The target was Protein yippee-like from Salix, possibly a single domain of it.

Target sequence: MGRLFIETVNDSRGESGEGGGGRRIFKCKWCKVEFASYYDIFSKDFQGRFGRAYLFRKVVNISLGPNEERKLASGFHTVRDIYCTSCQQILGWKYEKAVEESQKYKEGMFILEKERMLKEGW

Starting minibinder sequence: QGPNAPVTAEEVRRLLDELRRDPEGSLDRVERLFDRYPRQADRTGKVPPEVGRLIHELVRLYIRVMDARQ

Here is the predicted structure of the unmutated complex.
């Protein structure tokens, strides 16, 4: 059976900027594949479907569900649910479109729920 | 500029100019603005459209800078 490539997170800012320090990585709680660098967090003050979430500017090792229109607390958005490519656990969603101008900055970014991730390196 | 102060168009334009001129030296200030803005946008529900557009532009520039560093 063929498998999707499992990527490692690029954490160049952590590697180059903190005394050659270790990587600070978020991983899948269940299967431990890497999702994102700490330095790709855009905001720590978001809400997912079932709890608090971080907004990331980029993530890896995820697959996307279909476009869905949702009315969120911050207004109407088009989102796609995101899943771990390895174990298929639902993680959060990607913002595809935001109707309100004040919210368009999120387009192209991902929320991942804190309870679905483990931290490595701090 | 306190953590709850409203984000203004002038502030965002200034950070855009700073990020273009000195990307390395402005990252911390830009990232602190990104901590403030989502809270303001969610709490008030009334962010001037120009501020929203400028934040979006700042985010896009920031991502280009971060990608270039890799």
């Amino acid at each position: 059976m063929g498998r999707l490539f499992i990527e490692t997170v690029n954490d160049s800012r952590g590697e180059s900027g903190e005394g050659g320090g270790g990587r600070r990585i978020f991983k899948c709680k269940w299967c431990k594949v890497e999702f994102a660098s700490y330095y790709d967090i855009f905001s720590k003050d978001f809400q997912g479907r079932f709890g608090r979430a971080y907004l990331f500017r980029k993530v890896v090792n995820i697959s996307l569900g279909p476009n869905e229109e949702r009315k969120l607390a911050s207004g109407f958005h088009t989102v796609r649910d995101i899943y771990c490519t390895s174990c298929q656990q639902i993680l959060g969603w990607k913002y595809e479109k935001a109707v309100e101008e004040s919210q368009k900055y999120k387009e192209g970014m991902f929320i991942l729920e804190k309870e679905r991730m483990l931290k490595e390196g701090w | 500029q306190g953590p709850n102060a409203p984000v203004t168009a002038e502030e965002v334009r200034r950070l855009l100019d700073e990020l273009r001129r000195d990307p390395e030296g402005s990252l911390d200030r830009v990232e602190r603005l990104f901590d403030r803005y989502p809270r303001q946008a969610d709490r008030t529900g009334k962010v001037p459209p120009e501020v929203g557009r400028l934040i979006h532009e700042l985010v896009r520039l920031y991502i280009r800078v971060m990608d270039a560093r890799q």

All structures and binding outcomes here are a model's in silico predictions, not measurements.

Step 1 applied p.Phe34Leu/p.Gly52Gln/p.Tyr62Asp to the starting binder, and predicted binding was far weaker. Phe34, in binder helix 2, had rested against target Phe42. In helix 3, Gly52 had grazed target Glu101 and Ser102, and Tyr62 had grazed target Arg13, Tyr39 and Arg57. The variant could not be placed reliably, so the loss of aromatic rings could not be separated from the added bulk at position 52. The start remained the parent sequence.

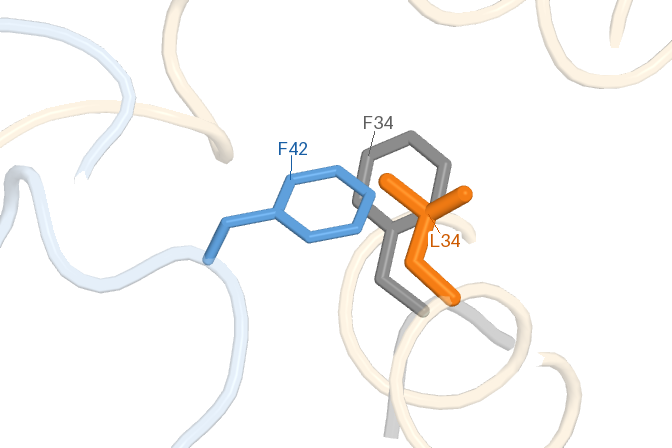
The p.Phe34Leu mutation beside target Phe42, overlaid on the earlier pose, with the old side chain gray, the new one orange and the target blue. Only one of the repeated predictions is pictured each time, with dashes for its possible hydrogen bonds; the text counts only contacts that most of the models share.

Step 2, p.His56Asp/p.Ile63Asp, was strongly disfavored by the calculation. In binder helix 3, His56 had lain against target Lys104 and Tyr105, and Ile63 against target Arg57. Aspartates might seem to suit these basic neighbors, but no dependable complex emerged. Short carboxylates offer little packing surface and are costly to strip of water, which may explain the result. Neither was kept.

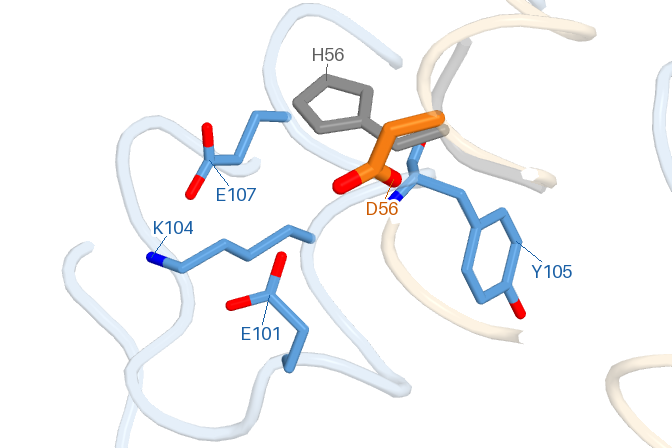
The p.His56Asp mutation overlaid on the earlier pose, near target Glu101, Lys104, Tyr105 and Glu107.

With p.Glu31Ala/p.Pro38Asp in step 3, computed binding went down sharply. Both sites were in binder helix 2, where Glu31 had formed a salt bridge with target Arg13 and Pro38 had sat against target Phe46 and Tyr105. Alanine cannot pair with arginine, and aspartate put a charge where aromatic rings had been the partners. Either could have been responsible, and the variant's position on the target was too uncertain to tell. The pair was dropped.

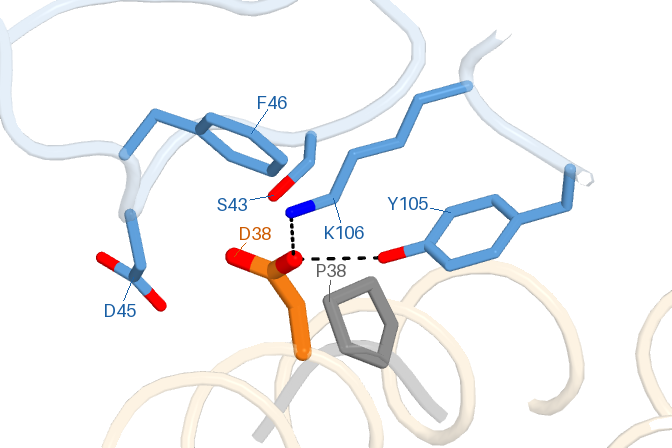
The p.Pro38Asp mutation with target Ser43, Asp45, Phe46, Tyr105 and Lys106.

Step 4, p.Glu31Asp/p.Phe34Trp/p.Ala41Lys, left the binder far less likely to bind, by the model. Along binder helix 2, it shortened the acid that had reached target Arg13, enlarged the ring facing target Phe42, and put a long cation where Ala41 had just brushed target Ser102 and Gln103. Poor reach or crowding was plausible, but the model again settled on no reliable arrangement. The parent sequence stayed unchanged.

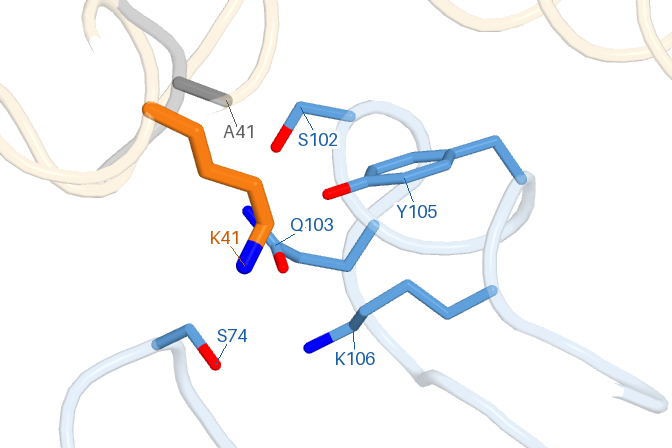
The p.Ala41Lys mutation overlaid on the earlier pose, near target Ser102, Gln103, Tyr105 and Lys106.

In step 5, p.His56Ser made predicted binding far stronger. The binder's histidine had leaned on target Lys104 and Tyr105, whereas serine formed a hydrogen bond to the Tyr105 backbone. A small, neutral hydroxyl apparently suited this close approach to the target helix better than a ring. It can also donate a hydrogen bond, which a charged aspartate cannot. Ser56 entered the parent sequence.

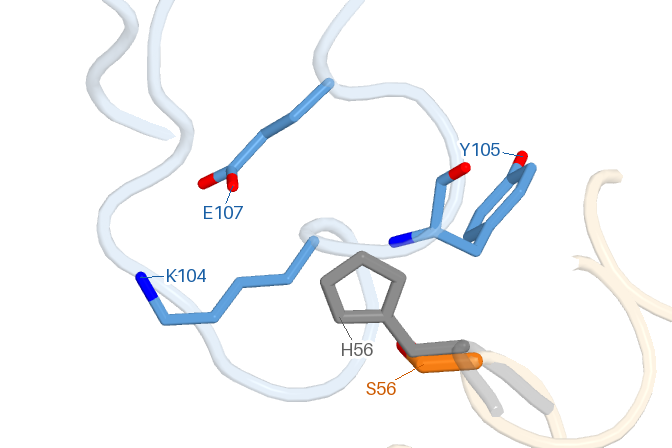
The p.His56Ser mutation with target Lys104, Tyr105 and Glu107.

Step 6, p.Asp35Leu/p.Arg39Lys/p.Ile63Glu, was expected to hurt a great deal. In binder helix 2, Asp35 had skimmed target Phe42, and leucine found no lasting partner. Lys39 preserved the salt bridge that binder Arg39 had made with target Asp45. In helix 3, Glu63 lay against target Arg57 much as isoleucine had, without forming a salt bridge. An unpaired charge there may have been costly, but the contacts changed too little to explain so large a loss. All were discarded.

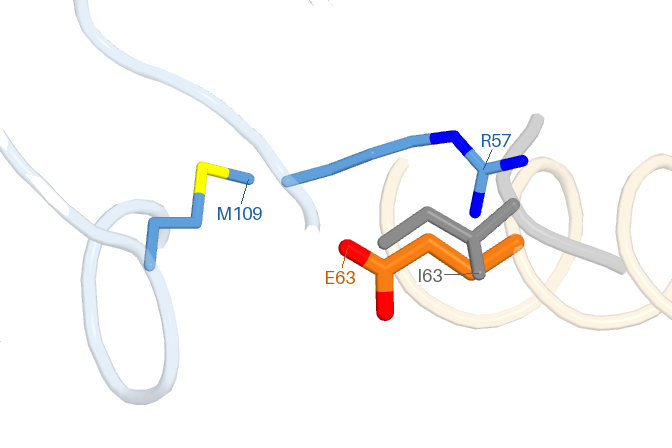
The p.Ile63Glu mutation with target Arg57 and Met109.

Computed binding went down in step 7, with p.Arg53Lys/p.Ser56Leu. In binder helix 3, Lys53 stayed against target Glu101, as arginine had. Leu56 met target Lys104 but, lacking a hydroxyl, gave up the hydrogen bond to the Tyr105 backbone. That fitted a preference for a small, neutral donor at position 56, although the lysine may have contributed. The parent sequence retained Arg53 and Ser56.

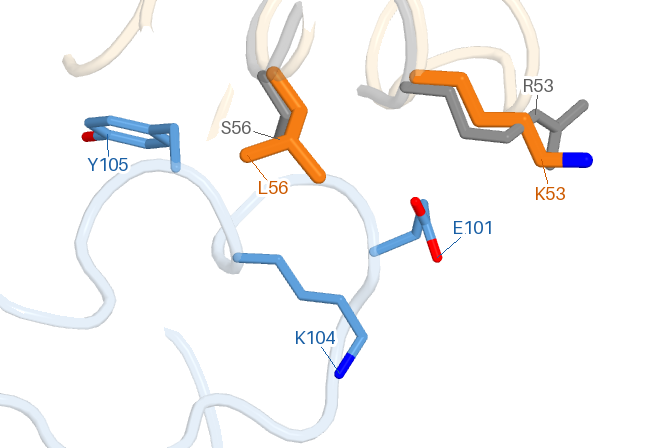
The p.Arg53Lys/p.Ser56Leu mutations with target Glu101, Lys104 and Tyr105.

Step 8, p.Ala41Leu/p.Ile55Val/p.Ile63Gln, was favored by the calculation. Leu41, in binder helix 2, settled against target Ser102, which alanine had hardly reached. In helix 3, the smaller Val55 maintained contact with target Tyr105, and Gln63 added a hydrogen bond to target Arg57 while still lying along it. A neutral amide can accept a hydrogen bond from arginine without burying a charge, which may have distinguished it from the acids tried there. No mutation could be credited individually, and all three joined the parent sequence.

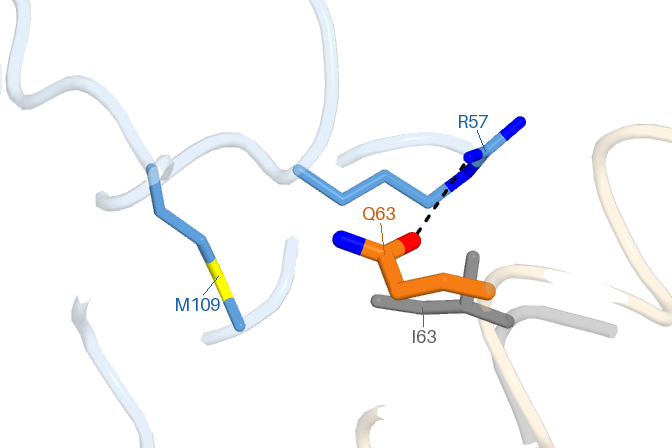
The p.Ile63Gln mutation with target Arg57 and Met109.

After p.Gly52Ala in step 9, predicted binding was about the same. The added methyl in binder helix 3 turned a glancing approach to target Glu101 and Ser102 into closer packing. Elsewhere, binder Val47 lost touch with target Ser102, binder Ser56 lost its bond to the target Tyr105 backbone, and binder Arg69 lost a salt bridge with target Glu18. Gains and losses may have canceled, and the parent sequence kept glycine.

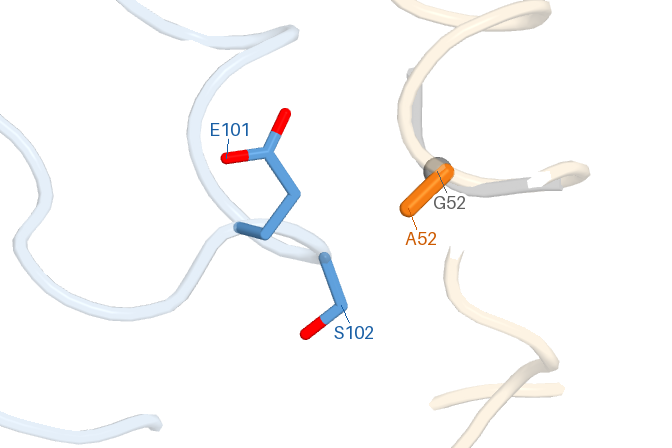
The p.Gly52Ala mutation with target Glu101 and Ser102.

Step 10, p.Phe34Trp/p.Val55Ile, made the design less likely to bind, by the model. Binder Trp34 still met target Phe42, and the restored Ile55 still met target Tyr105. Binder Asp28 gained a salt bridge with target Arg13, while the one between binder Arg69 and target Glu18 disappeared. Both side chains had grown without finding new partners, so a poorer fit was possible, though the contacts did not establish it. Neither was adopted.

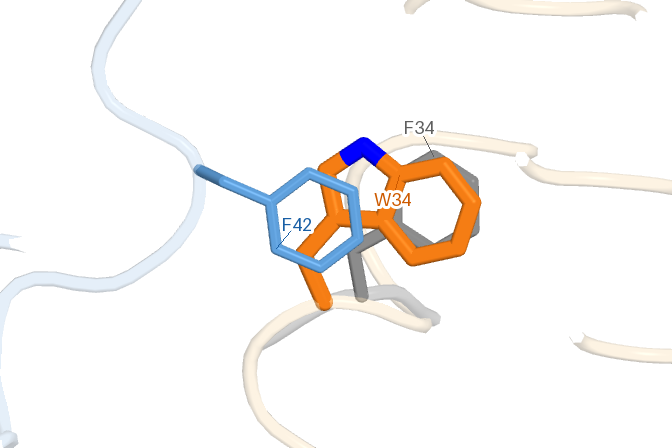
The p.Phe34Trp mutation beside target Phe42.

In step 11, p.Arg69Gln left computed binding essentially level. At the end of binder helix 3, Arg69 had paired with target Glu18 but also pressed against the like charge of target Arg13. Glutamine removed both the attraction and the repulsion, and the residue formed a hydrogen bond through its backbone to target Ser12. The exchange appeared even, and Arg69 stayed.

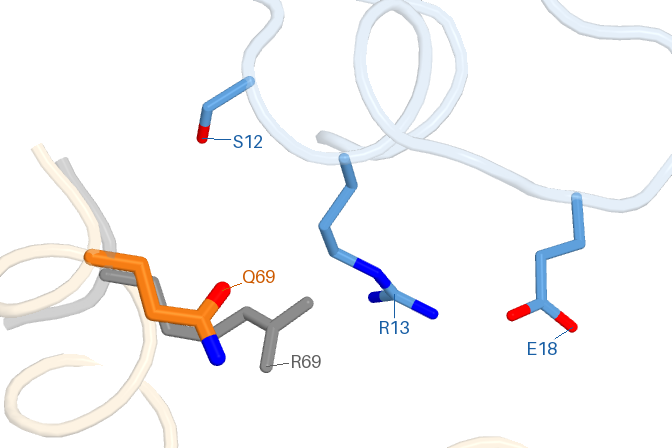
The p.Arg69Gln mutation with target Ser12, Arg13 and Glu18.

Step 12, p.Glu31Ser/p.Arg39Ile/p.Met66Lys, gave much weaker predicted binding. Binder Ser31 lost the salt bridge with target Arg13 and made no consistent contact in its place. Binder Arg39 was by then only marginally in touch with target Asp45, as was its replacement. In binder helix 3, Met66 had rested on target Arg57; lysine stayed there and paired with target Glu15, but brought a positive charge close to the arginine. The bridge from binder Arg69 to target Glu18 also vanished. Lost charge pairing and new repulsion were both plausible causes, and the set was rejected.

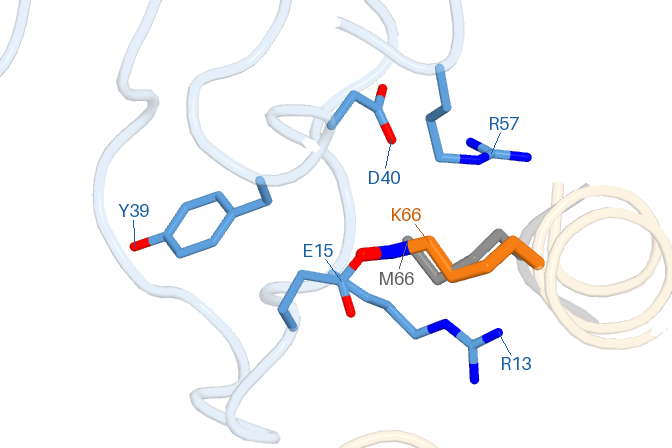
The p.Met66Lys mutation with target Arg13, Glu15, Tyr39, Asp40 and Arg57.

The p.Arg53His mutation of step 13 was expected to hurt. Binder Arg53 had lain against target Glu101, which the shorter, mostly neutral histidine scarcely reached. A salt bridge gained between binder Asp28 and target Arg13 did not make up the difference. Arginine's length and charge probably suited this acidic neighbor, so it remained in the parent sequence.

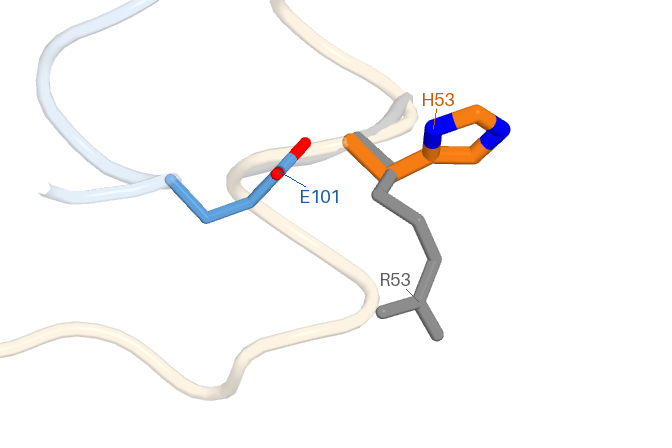
The p.Arg53His mutation beside target Glu101.

With p.Pro38Leu/p.Gly52Ala in step 14, computed binding went up. Binder Pro38 had only loosely approached target Ser43, Phe46 and Tyr105 in the parent sequence, whereas leucine nestled against target Phe42 and Tyr105. Binder Ala52 rested on target Glu101. Binder Asp28 also gained its salt bridge with target Arg13, while binder Arg69 lost its own with target Glu18. Since Ala52 alone had changed little on the same parent sequence, the gain probably came from Leu38, alone or together with it. Leucine offers more nonpolar surface to aromatic rings and fits a helix better than proline. Both mutations were carried forward.

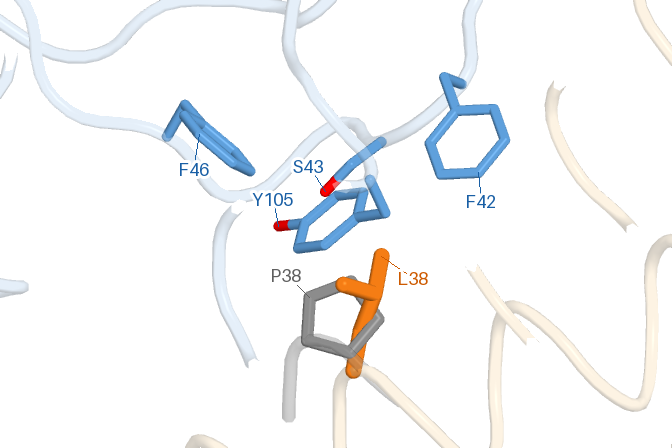
The p.Pro38Leu mutation with target Phe42, Ser43, Phe46 and Tyr105.

Step 15, p.Phe34Leu on its own, was heavily disfavored by the calculation. Binder Leu34 still touched target Phe42, so the presence of a contact did not account for the result. The likeliest inference was that phenylalanine's flat ring fitted here in a way that neither a branched aliphatic chain nor the larger tryptophan matched. Phe34 was retained.

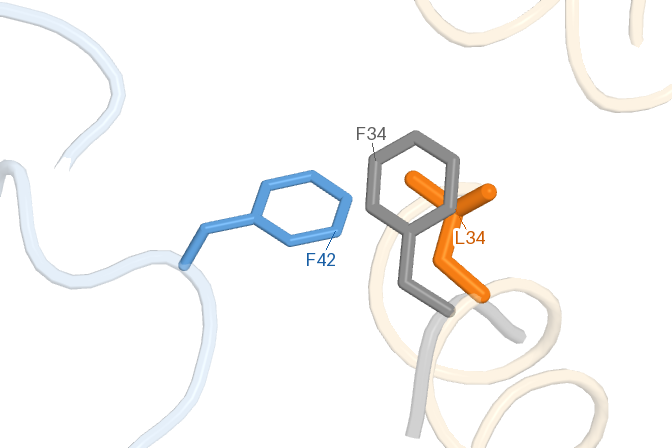
The isolated p.Phe34Leu mutation beside target Phe42.

Step 16, p.Gln70His, made no appreciable difference to predicted binding. At the binder's C-terminus, Gln70 had formed hydrogen bonds with target Asn10 and Lys58, while histidine merely brushed Asn10. Exposed bonds at a mobile chain end compete with water and may have been worth little. The parent sequence kept glutamine.

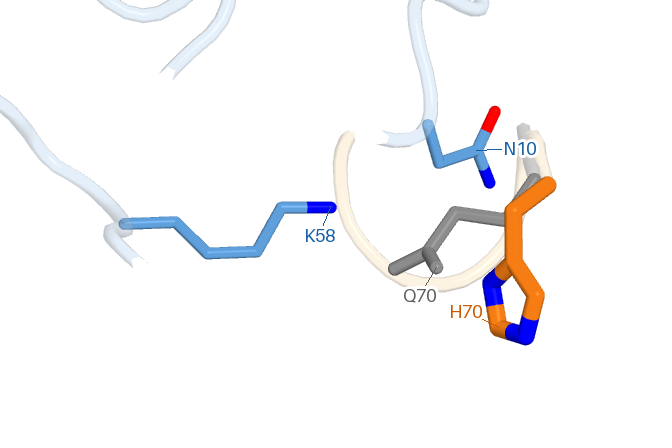
The p.Gln70His mutation with target Asn10 and Lys58.

The best design overall came from step 14 and carried p.Pro38Leu/p.Ala41Leu/p.Gly52Ala/p.Ile55Val/p.His56Ser/p.Ile63Gln. Its predicted binding was far stronger than that of the start, and its interface was modelled with confidence.

Final sequence: QGPNAPVTAEEVRRLLDELRRDPEGSLDRVERLFDRYLRQLDRTGKVPPEVARLVSELVRLYQRVMDARQ

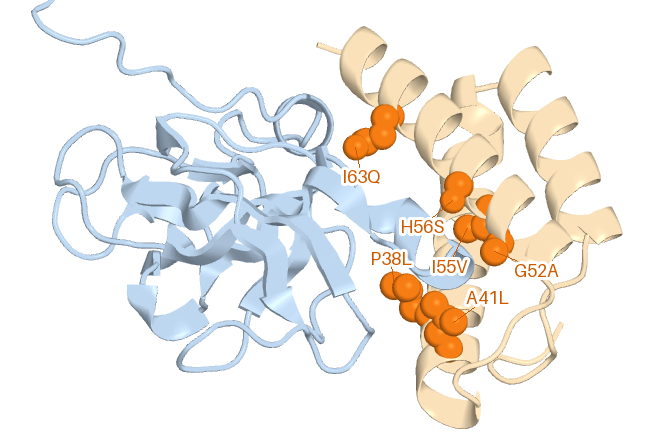
The final complex, with the target pale blue, the binder pale orange and the side chains that differ from the start as orange spheres.

The predictions favored a binder that covered target Phe42 and Tyr105 with well-fitted nonpolar side chains, notably phenylalanine at binder position 34 and leucine at 38. Along the target helix from Glu101 to Tyr105, they favored a small hydrogen-bond donor at binder position 56 and a long arginine at 53, the choices best supported by single mutations alongside Phe34. Binder Tyr37, never varied, also bonded to this helix, at the Ser102 backbone. Leu41, Val55 and Gln63 were favored as a group, while Ala52 was tolerated.

Target Arg13 was met by binder Asp28 and Glu31, and target Arg57 by neutral Gln63 and Met66 together with the salt bridge from Asp67. Binder positions 69 and 70 tolerated the replacements tried.

The calculations argued most directly against leucine at binder position 34 and histidine at 53 or 56. On the weaker evidence of combined mutations, they also disfavored shortening or neutralizing Glu31, tryptophan at 34, leucine at 56, acids at 38, 56 or 63, and lysine at 41 or 66.